Side-chain edits in a minibinder against a Reichenbachiella T9SS type A sorting domain-containing protein

Target sequence, possibly a single domain of the protein: QTLHLKPEASMMGAIQVYIFKESGKIVETTTLHKTYLTQVFEIDVQNLNRGLYFVKMINDNTTATFKISKE

Starting minibinder, 91 residues: QIKIVEVDINEKDGEKVKLDEKQIENYSDSANGLIFKSVMIYDDNKELGKDYLRKAYALVKARYEKEGDKDEDIKDQLSSLNTLYKNFILA

Predicted complex (target, then binder):
């Protein structure tokens, strides 16, 4: 199973990604490098248990946070 | 305003969320909890985010000084904190 991240067009360059359990524990940290506007990244999440997670993406002064559900 | 990009896991779309200060206070004050709170609130309240991060750093540093670098969880927490400190405090 794979998490697909398509950072907004304005998020170019290095993007810090944090995945948290709903409880707040960090389960994944990585850096993505976006080099073109429509780029999509894949993160392997096979090892994550079922449940709710927060995904935070940070690029310079821009951030986005998502709540996701793994079945 | 931050625009969403596609987020998909197990065929469910991600929901864009924003946690406010009241919601954040319900999370743990463990090192991991403080890191989470820092990251989630920084955009809305930079000083509160920095405060959470400094507290998390102090906890992890104190634990590292007691247990050394043999604990892989502490090493991972410290690495994450160094990155966040650079991004939030030193930037």
């Amino acid at each position: 199973q794979t998490l697909h991240l398509k950072p907004e067009a304005s998020m170019m360059g290095a993007i810090q990604v944090y995945i948290f359990k709903e409880s707040g524990k960090i389960v994944e940290t990585t850096t993505l490098h976006k080099t073109y506007l429509t780029q999509v990244f894949e993160i392997d999440v096979q090892n994550l248990n079922r449940g709710l997670y927060f995904v935070k993406m940070i690029n310079d002064n821009t951030t986005a946070t998502f709540k996701i559900s793994k079945e | 305003q931050i625009k969403i990009v596609e987020v998909d896991i197990n065929e469910k779309d991600g929901e864009k969320v924003k946690l406010d200060e009241k919601q954040i206070e319900n999370y743990s004050d463990s090192a991991n909890g403080l890191i989470f709170k820092s990251v989630m609130i920084y955009d809305d309240n930079k000083e509160l985010g920095k405060d959470y991060l400094r507290k998390a750093y102090a906890l992890v540093k104190a634990r590292y000084e007691k247990e050394g670098d043999k604990d892989e969880d502490i090493k991972d927490q410290l690495s994450s904190l160094n990155t966040l400190y650079k991004n939030f405090i030193l930037a």

The site lay mainly on the target's strands. In the starting model, binder helix 2 covered a face formed by target F20, I26 and F54, bordered by K25, K56 and T63, while helix 4 reached target Y18 and I58. The binder's N-terminal region, including strand 1, ran along target L5 and the stretch from A64 to I68. All structures and outcomes were computed rather than measured, with each change in binding reflecting how a structure prediction rated that variant's interface. Each round edited the best binder so far, called the reference.

Round 1. E6T/F36V changed binder E6, a strand 1 residue that grazed target H4, and binder F36, which sat in helix 2 against target F20, G24 and F54. The variant came out behind in the prediction and was dropped. It could not be placed reliably on the target. Valine may have left the aromatic patch underfilled, although the two edits were not separated.

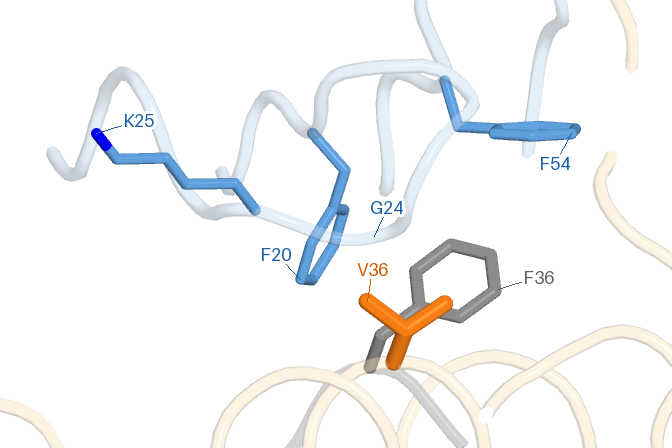
F36V laid onto the earlier pose, with the old side chain in gray, the new one in orange, and target F20, G24, K25 and F54 in blue. The close-ups each come from a single predicted structure, whose polar contacts are dashed; the text goes by what most predictions agree on, which may be fewer bonds.

Round 2. E6G removed the binder side chain that brushed target H4. Predicted affinity was essentially unchanged, and the starting design remained the reference. Glycine kept the same marginal contact, suggesting that the glutamate contributed little in this pose.

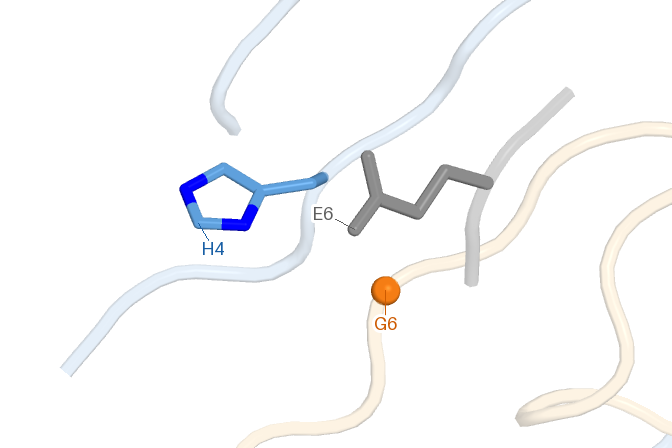
E6G near target H4, with the old binder laid onto the new pose.

Round 3. V5I/F36V enlarged a binder loop residue that had no lasting target contact and again removed the ring lying against target F20, G24 and F54. The result was a predicted loss, and neither edit was kept. No dependable pose emerged. Because F36V was shared with round 1, loss of the ring was the likelier cause.

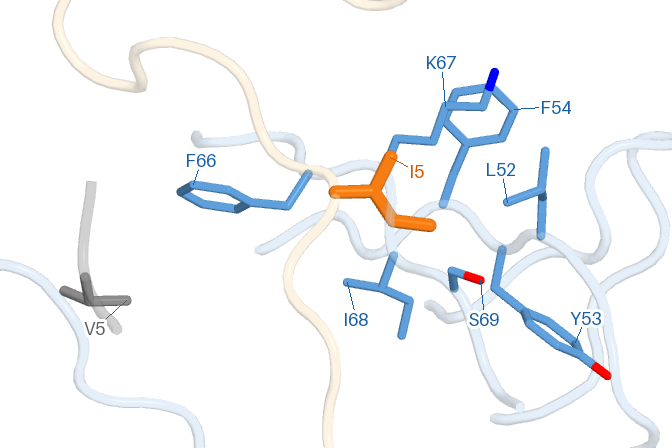
V5I laid onto the earlier pose, with target residues including F54, F66, K67 and I68.

Round 4. D8K/I35S reversed the charge of binder D8, in strand 1 and without a steady target partner, and replaced binder I35, which rested on target I26 from helix 2. Predicted affinity was far lower, so the reference stood. The variant's placement was too uncertain to assign contacts. Serine may have removed useful hydrophobic packing, or the added positive charge may have been unfavorable.

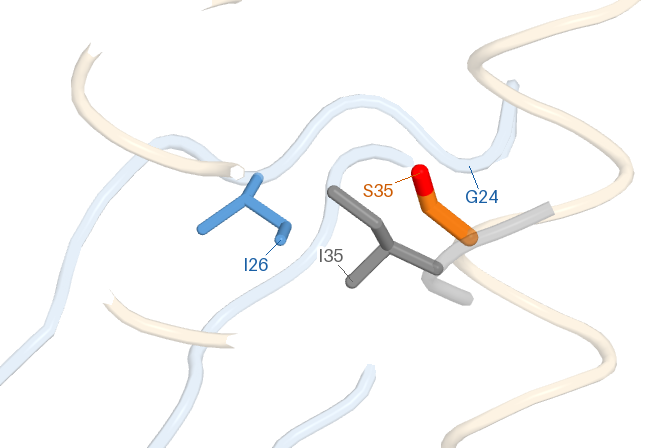
I35S with target G24 and I26.

Round 5. D8M/N32D replaced the same unengaged binder aspartate and put an acid at binder position 32, where asparagine in helix 2 lay against target K25. The pair was predicted to stabilize the complex and became the reference. The pose shifted: binder M8 formed a backbone hydrogen bond with target H4, and binder D32 added a salt bridge to its packing against K25. Binder V39 also reached target Y18, while binder E6 met target F66 and approached target E8. Charge complementarity and better strand pairing were both plausible contributors, though the backbone bond did not itself involve the methionine side chain.

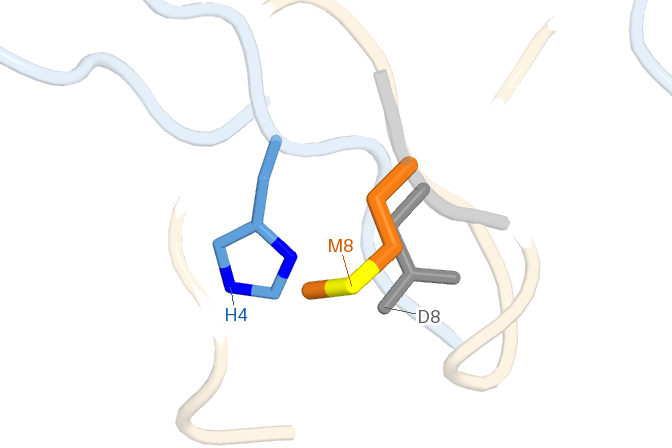
D8M with target H4.

Round 6. E6M/F36L edited binder E6, which now shared a backbone hydrogen bond with target K6 and touched target F66 and the like-charged E8, together with binder F36, still on target F20, G24 and F54. A large predicted loss followed, and the edits were discarded. The model gave no trustworthy pose. Leucine, like valine, is hydrophobic but lacks a flat ring, so the patch may have needed an aromatic partner. An effect of the methionine could not be excluded.

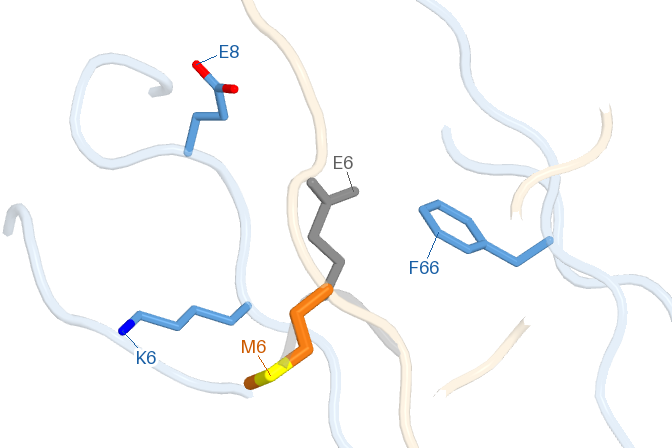
E6M with target K6, E8 and F66.

Round 7. V5I/D43E lengthened binder V5, which skimmed target K6, and binder D43, a helix 2 residue with a salt bridge to target K56 and a hydrogen bond to target T63. The variant finished level in the prediction and was not adopted. Both new residues reproduced the old contacts, although binder V39 lost its backbone hydrogen bond to K56. The extra length apparently offered nothing new.

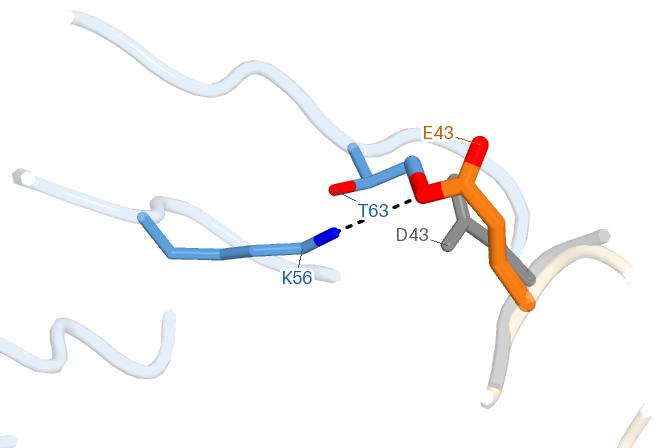
D43E with target K56 and T63.

Round 8. S80V replaced a serine in binder helix 4 that only just reached target I26 and T29. This edit was expected to enhance affinity and was carried forward. Valine packed against both target residues. Its branched, nonpolar side chain probably filled space at the interface edge that the small, polar serine had left open.

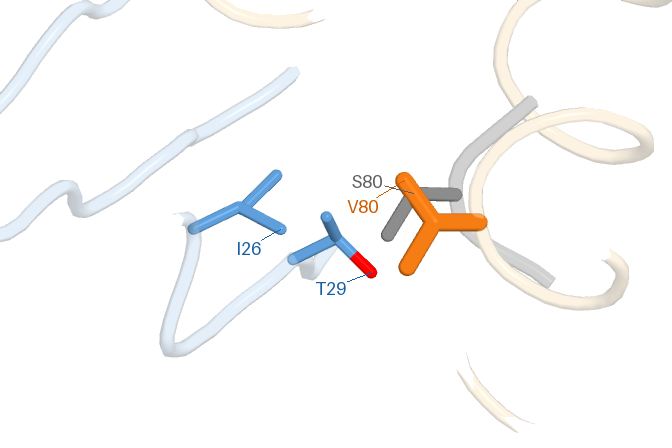
S80V with target I26 and T29.

Round 9. D43H exchanged the binder acid that paired with target K56 and hydrogen-bonded to target T63. The variant came out ahead in the prediction and became the reference. Histidine gave up both interactions, but lay against target I58, N61 and T63 and hydrogen-bonded to the backbone of target D60. Elsewhere, binder N87 lost a hydrogen bond to target Y18. A ring offering both packing surface and a polar nitrogen seemed to suit this spot better than either acid had.

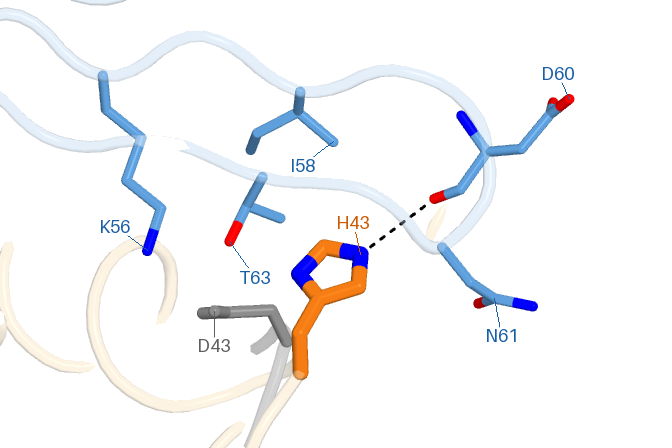
D43H with target K56, I58, D60, N61 and T63.

Round 10. D20T removed a charge from a binder loop position with no persistent target contact. The prediction hardly moved, and the reference was retained. Threonine did not engage the target either, as would be expected outside the interface.

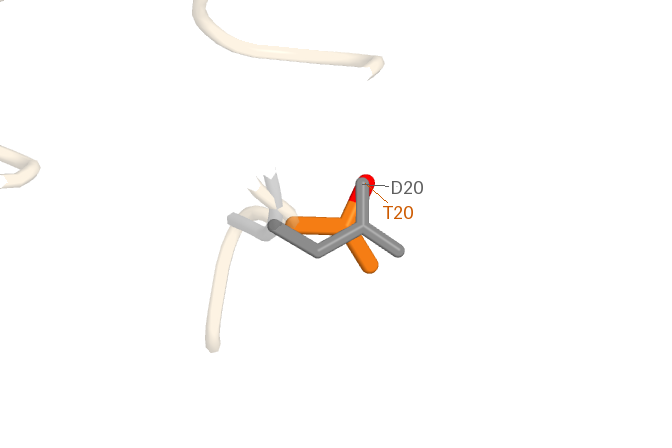
D20T, with no target residue close enough to be drawn.

Round 11. E15W placed a bulky aromatic in a binder loop where glutamate had shared a backbone hydrogen bond with target K67. Predicted affinity stayed about the same, so the edit was left out. Tryptophan kept that bond and added packing on K67; binder M8 gained contact with target H4, while binder H43 lost contact with target N61. The position probably acted mainly through its backbone.

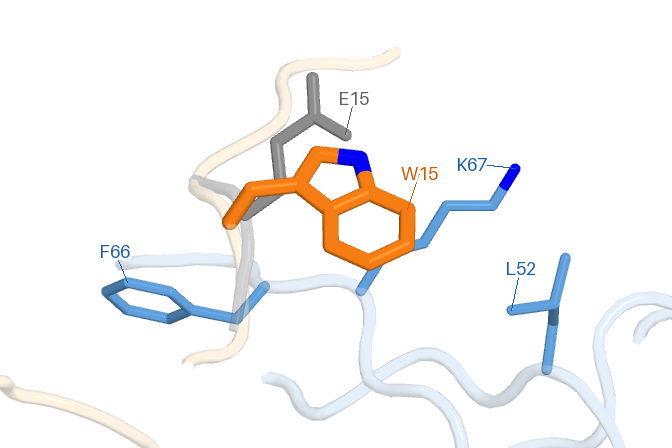
E15W with target L52, F66 and K67.

Round 12. N10Q/N87R extended binder N10, a loop residue against target Q1, and binder N87, which lightly touched target Q16 from helix 4. There was no clear predicted gain or loss, and the reference held. Binder Q10 hydrogen-bonded to Q1 and the backbone of target E71 and touched target K70, while binder R87 lay against Q16 and hydrogen-bonded to target Y18. Binder D73 lost a salt bridge to target K25, and binder H43 again left target N61. These losses, or the cost of ordering long polar side chains, may have offset the new bonds.

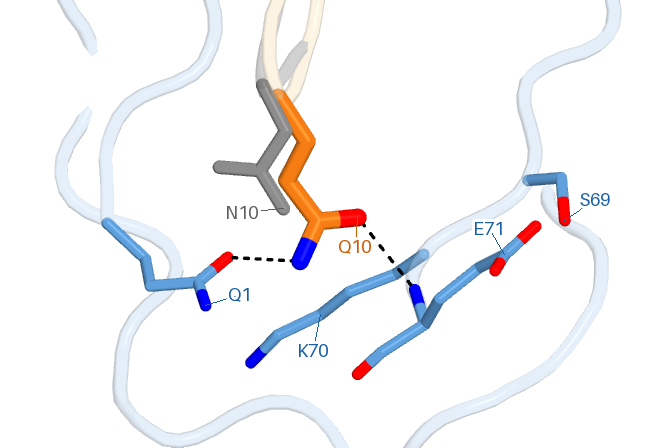
N10Q with target Q1, S69, K70 and E71.

Round 13. I4D/E6W changed binder I4, a loop residue by then in slight contact with target K6, and binder E6, which paired with the K6 backbone and lay against target E8 and F66. Predicted affinity was higher, and both edits entered the reference. Binder D4 formed a salt bridge and a backbone hydrogen bond with K6 and bonded to the backbone of target A9, although it too sat near the acidic E8. Binder W6 preserved the strand pairing and packed against target H4, K6 and V40. Between them, binder V5 settled onto target P7, E8 and F66. The charge pair and the broad indole ring may together have secured this segment.

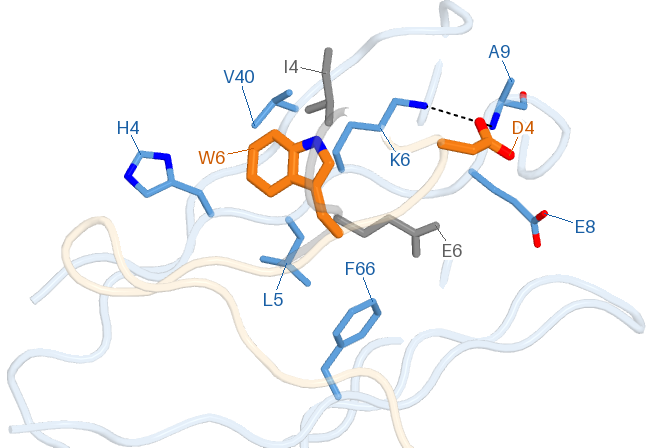
I4D/E6W with target H4, L5, K6, E8, A9, V40 and F66.

Round 14. V5Q/N10Y made binder V5 polar where it met target P7, E8 and F66, and enlarged binder N10, now only grazing target Q1 and T2. The pair was predicted to destabilize the complex severely and was rejected. In a shifted pose, binder Q5 had no stable target contact, binder Y10 merely brushed target K6 and F66, and binder D4 lost its bonds to K6. A new salt bridge from binder K16 to E8 evidently did not compensate. Either edit could have displaced the N-terminal segment.

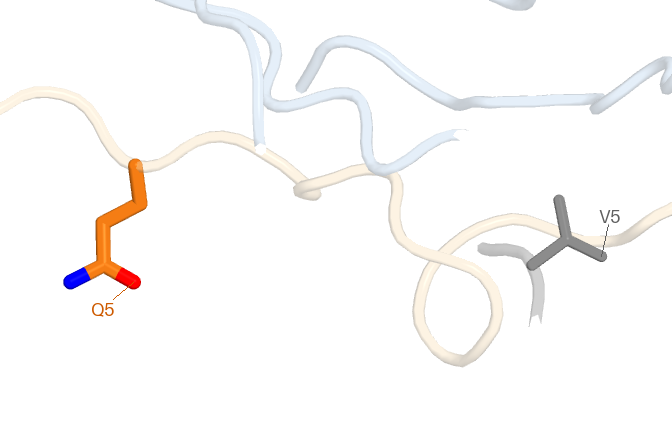
V5Q, with the old binder laid onto the new pose and no target residue close enough to be drawn.

Round 15. W6E restored the original glutamate in place of the binder tryptophan that covered target H4, K6 and V40. The reversion was expected to reduce affinity, so tryptophan stayed. Glutamate retained the backbone bond to K6 but returned to target F66 and the like-charged E8, and binder D4 lost its backbone hydrogen bond to K6. This isolated a contribution from W6, plausibly through packing, relief of charge repulsion, or both.

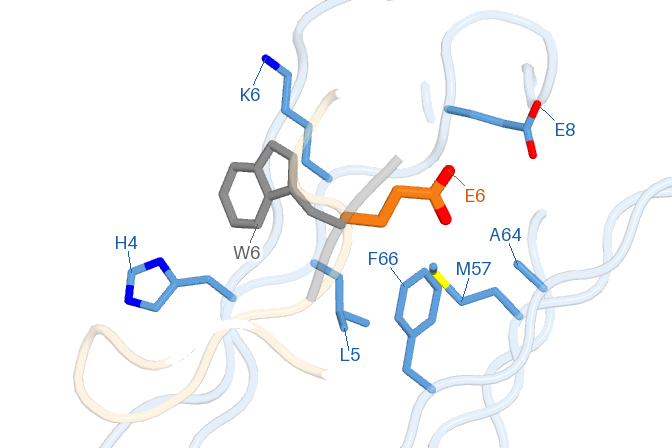
W6E with target residues including H4, K6, E8 and F66.

Round 16. V5S put a small polar residue where binder valine contacted target P7, E8 and F66. The two designs were about even in the prediction, and valine was kept. Serine still touched E8 and hydrogen-bonded to the backbone of target K6, while binder V17 regained contact with target K67. The hydrogen bond may have made up for lost packing, so polarity at position 5 was unlikely to explain round 14 by itself.

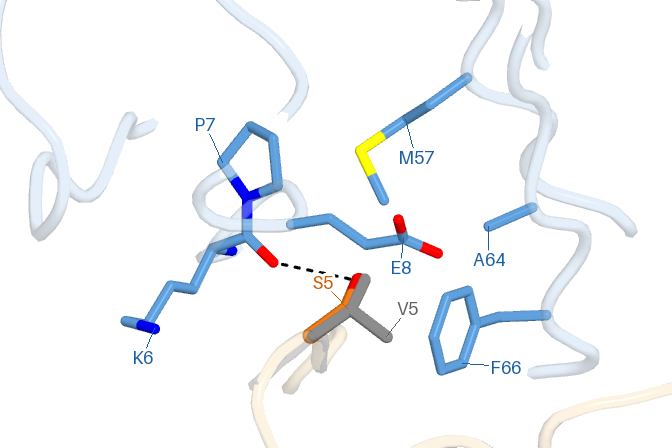
V5S with target residues including K6, P7, E8 and F66.

Round 17. W6T swapped the binder indole on target H4, K6 and V40 for a small, neutral residue common in strands. It came out behind in the prediction and was not retained. Threonine kept only the backbone bond to K6; binder D4 lost its salt bridge and hydrogen bond to that lysine, and binder V5 left target P7. Since threonine was uncharged, tryptophan probably did more than relieve repulsion, supplying packing that also supported its neighbors.

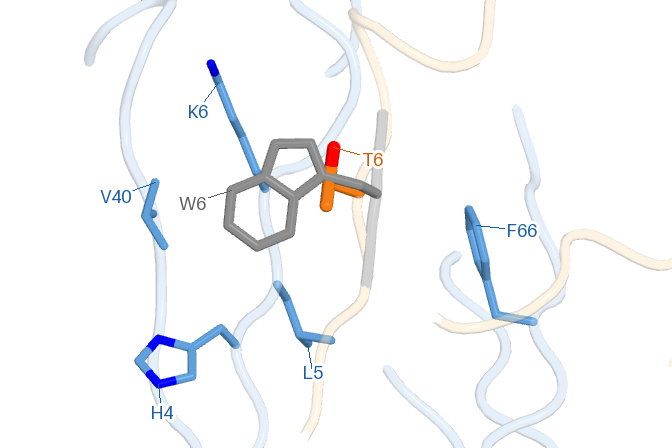
W6T with target H4, L5, K6, V40 and F66.

Round 18. I2L/K18T altered two binder loop residues, neither in sustained contact with the target. Predicted affinity was little changed, and the reference remained. The replacements also stayed clear of the interface, which likely explained the lack of effect.

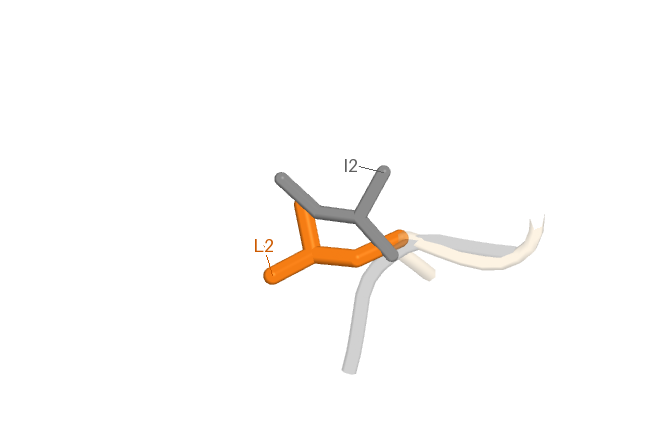
I2L, with no target residue close enough to be drawn.

The best design overall was the reference from round 13, carrying I4D/E6W/D8M/N32D/D43H/S80V. It came out far ahead of the starting design in the prediction, and its interface was modelled with confidence.

Final sequence: QIKDVWVMINEKDGEKVKLDEKQIENYSDSADGLIFKSVMIYHDNKELGKDYLRKAYALVKARYEKEGDKDEDIKDQLSVLNTLYKNFILA

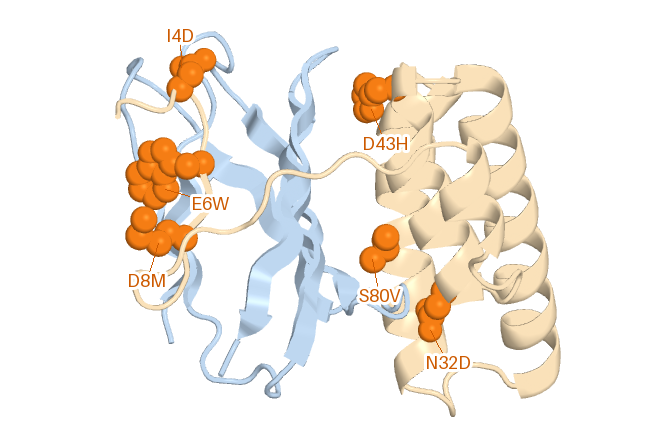
The final complex, with the target in pale blue, the binder in pale orange, and side chains that differ from the start as orange spheres.

The predictions favored a hydrophobic center on binder helix 2, with F36, V39 and M40 over the target's Y18, F20 and F54 patch. Around it, they favored a small nonpolar residue at binder position 80 against target I26, and histidine over an acid at position 43 beside target I58 and T63. Acids at binder positions 32 and 4, facing target K25 and K6, belonged to favorable pairs but were never tested alone. Backbone hydrogen bonds tied binder positions 6 and 8 to target K6 and H4, and positions 15 and 17 to target K67 and T65. Binder position 6 did best with a large aromatic side chain, whereas position 5 accepted valine or serine.

The predictions disfavored replacing binder W6 with glutamate or threonine. They also went against every variant lacking binder F36, as well as D8K/I35S and V5Q/N10Y, although all of these involved paired edits. Extra contacts from binder W15, Q10 and R87, and edits to loop residues away from the target, brought no predicted benefit.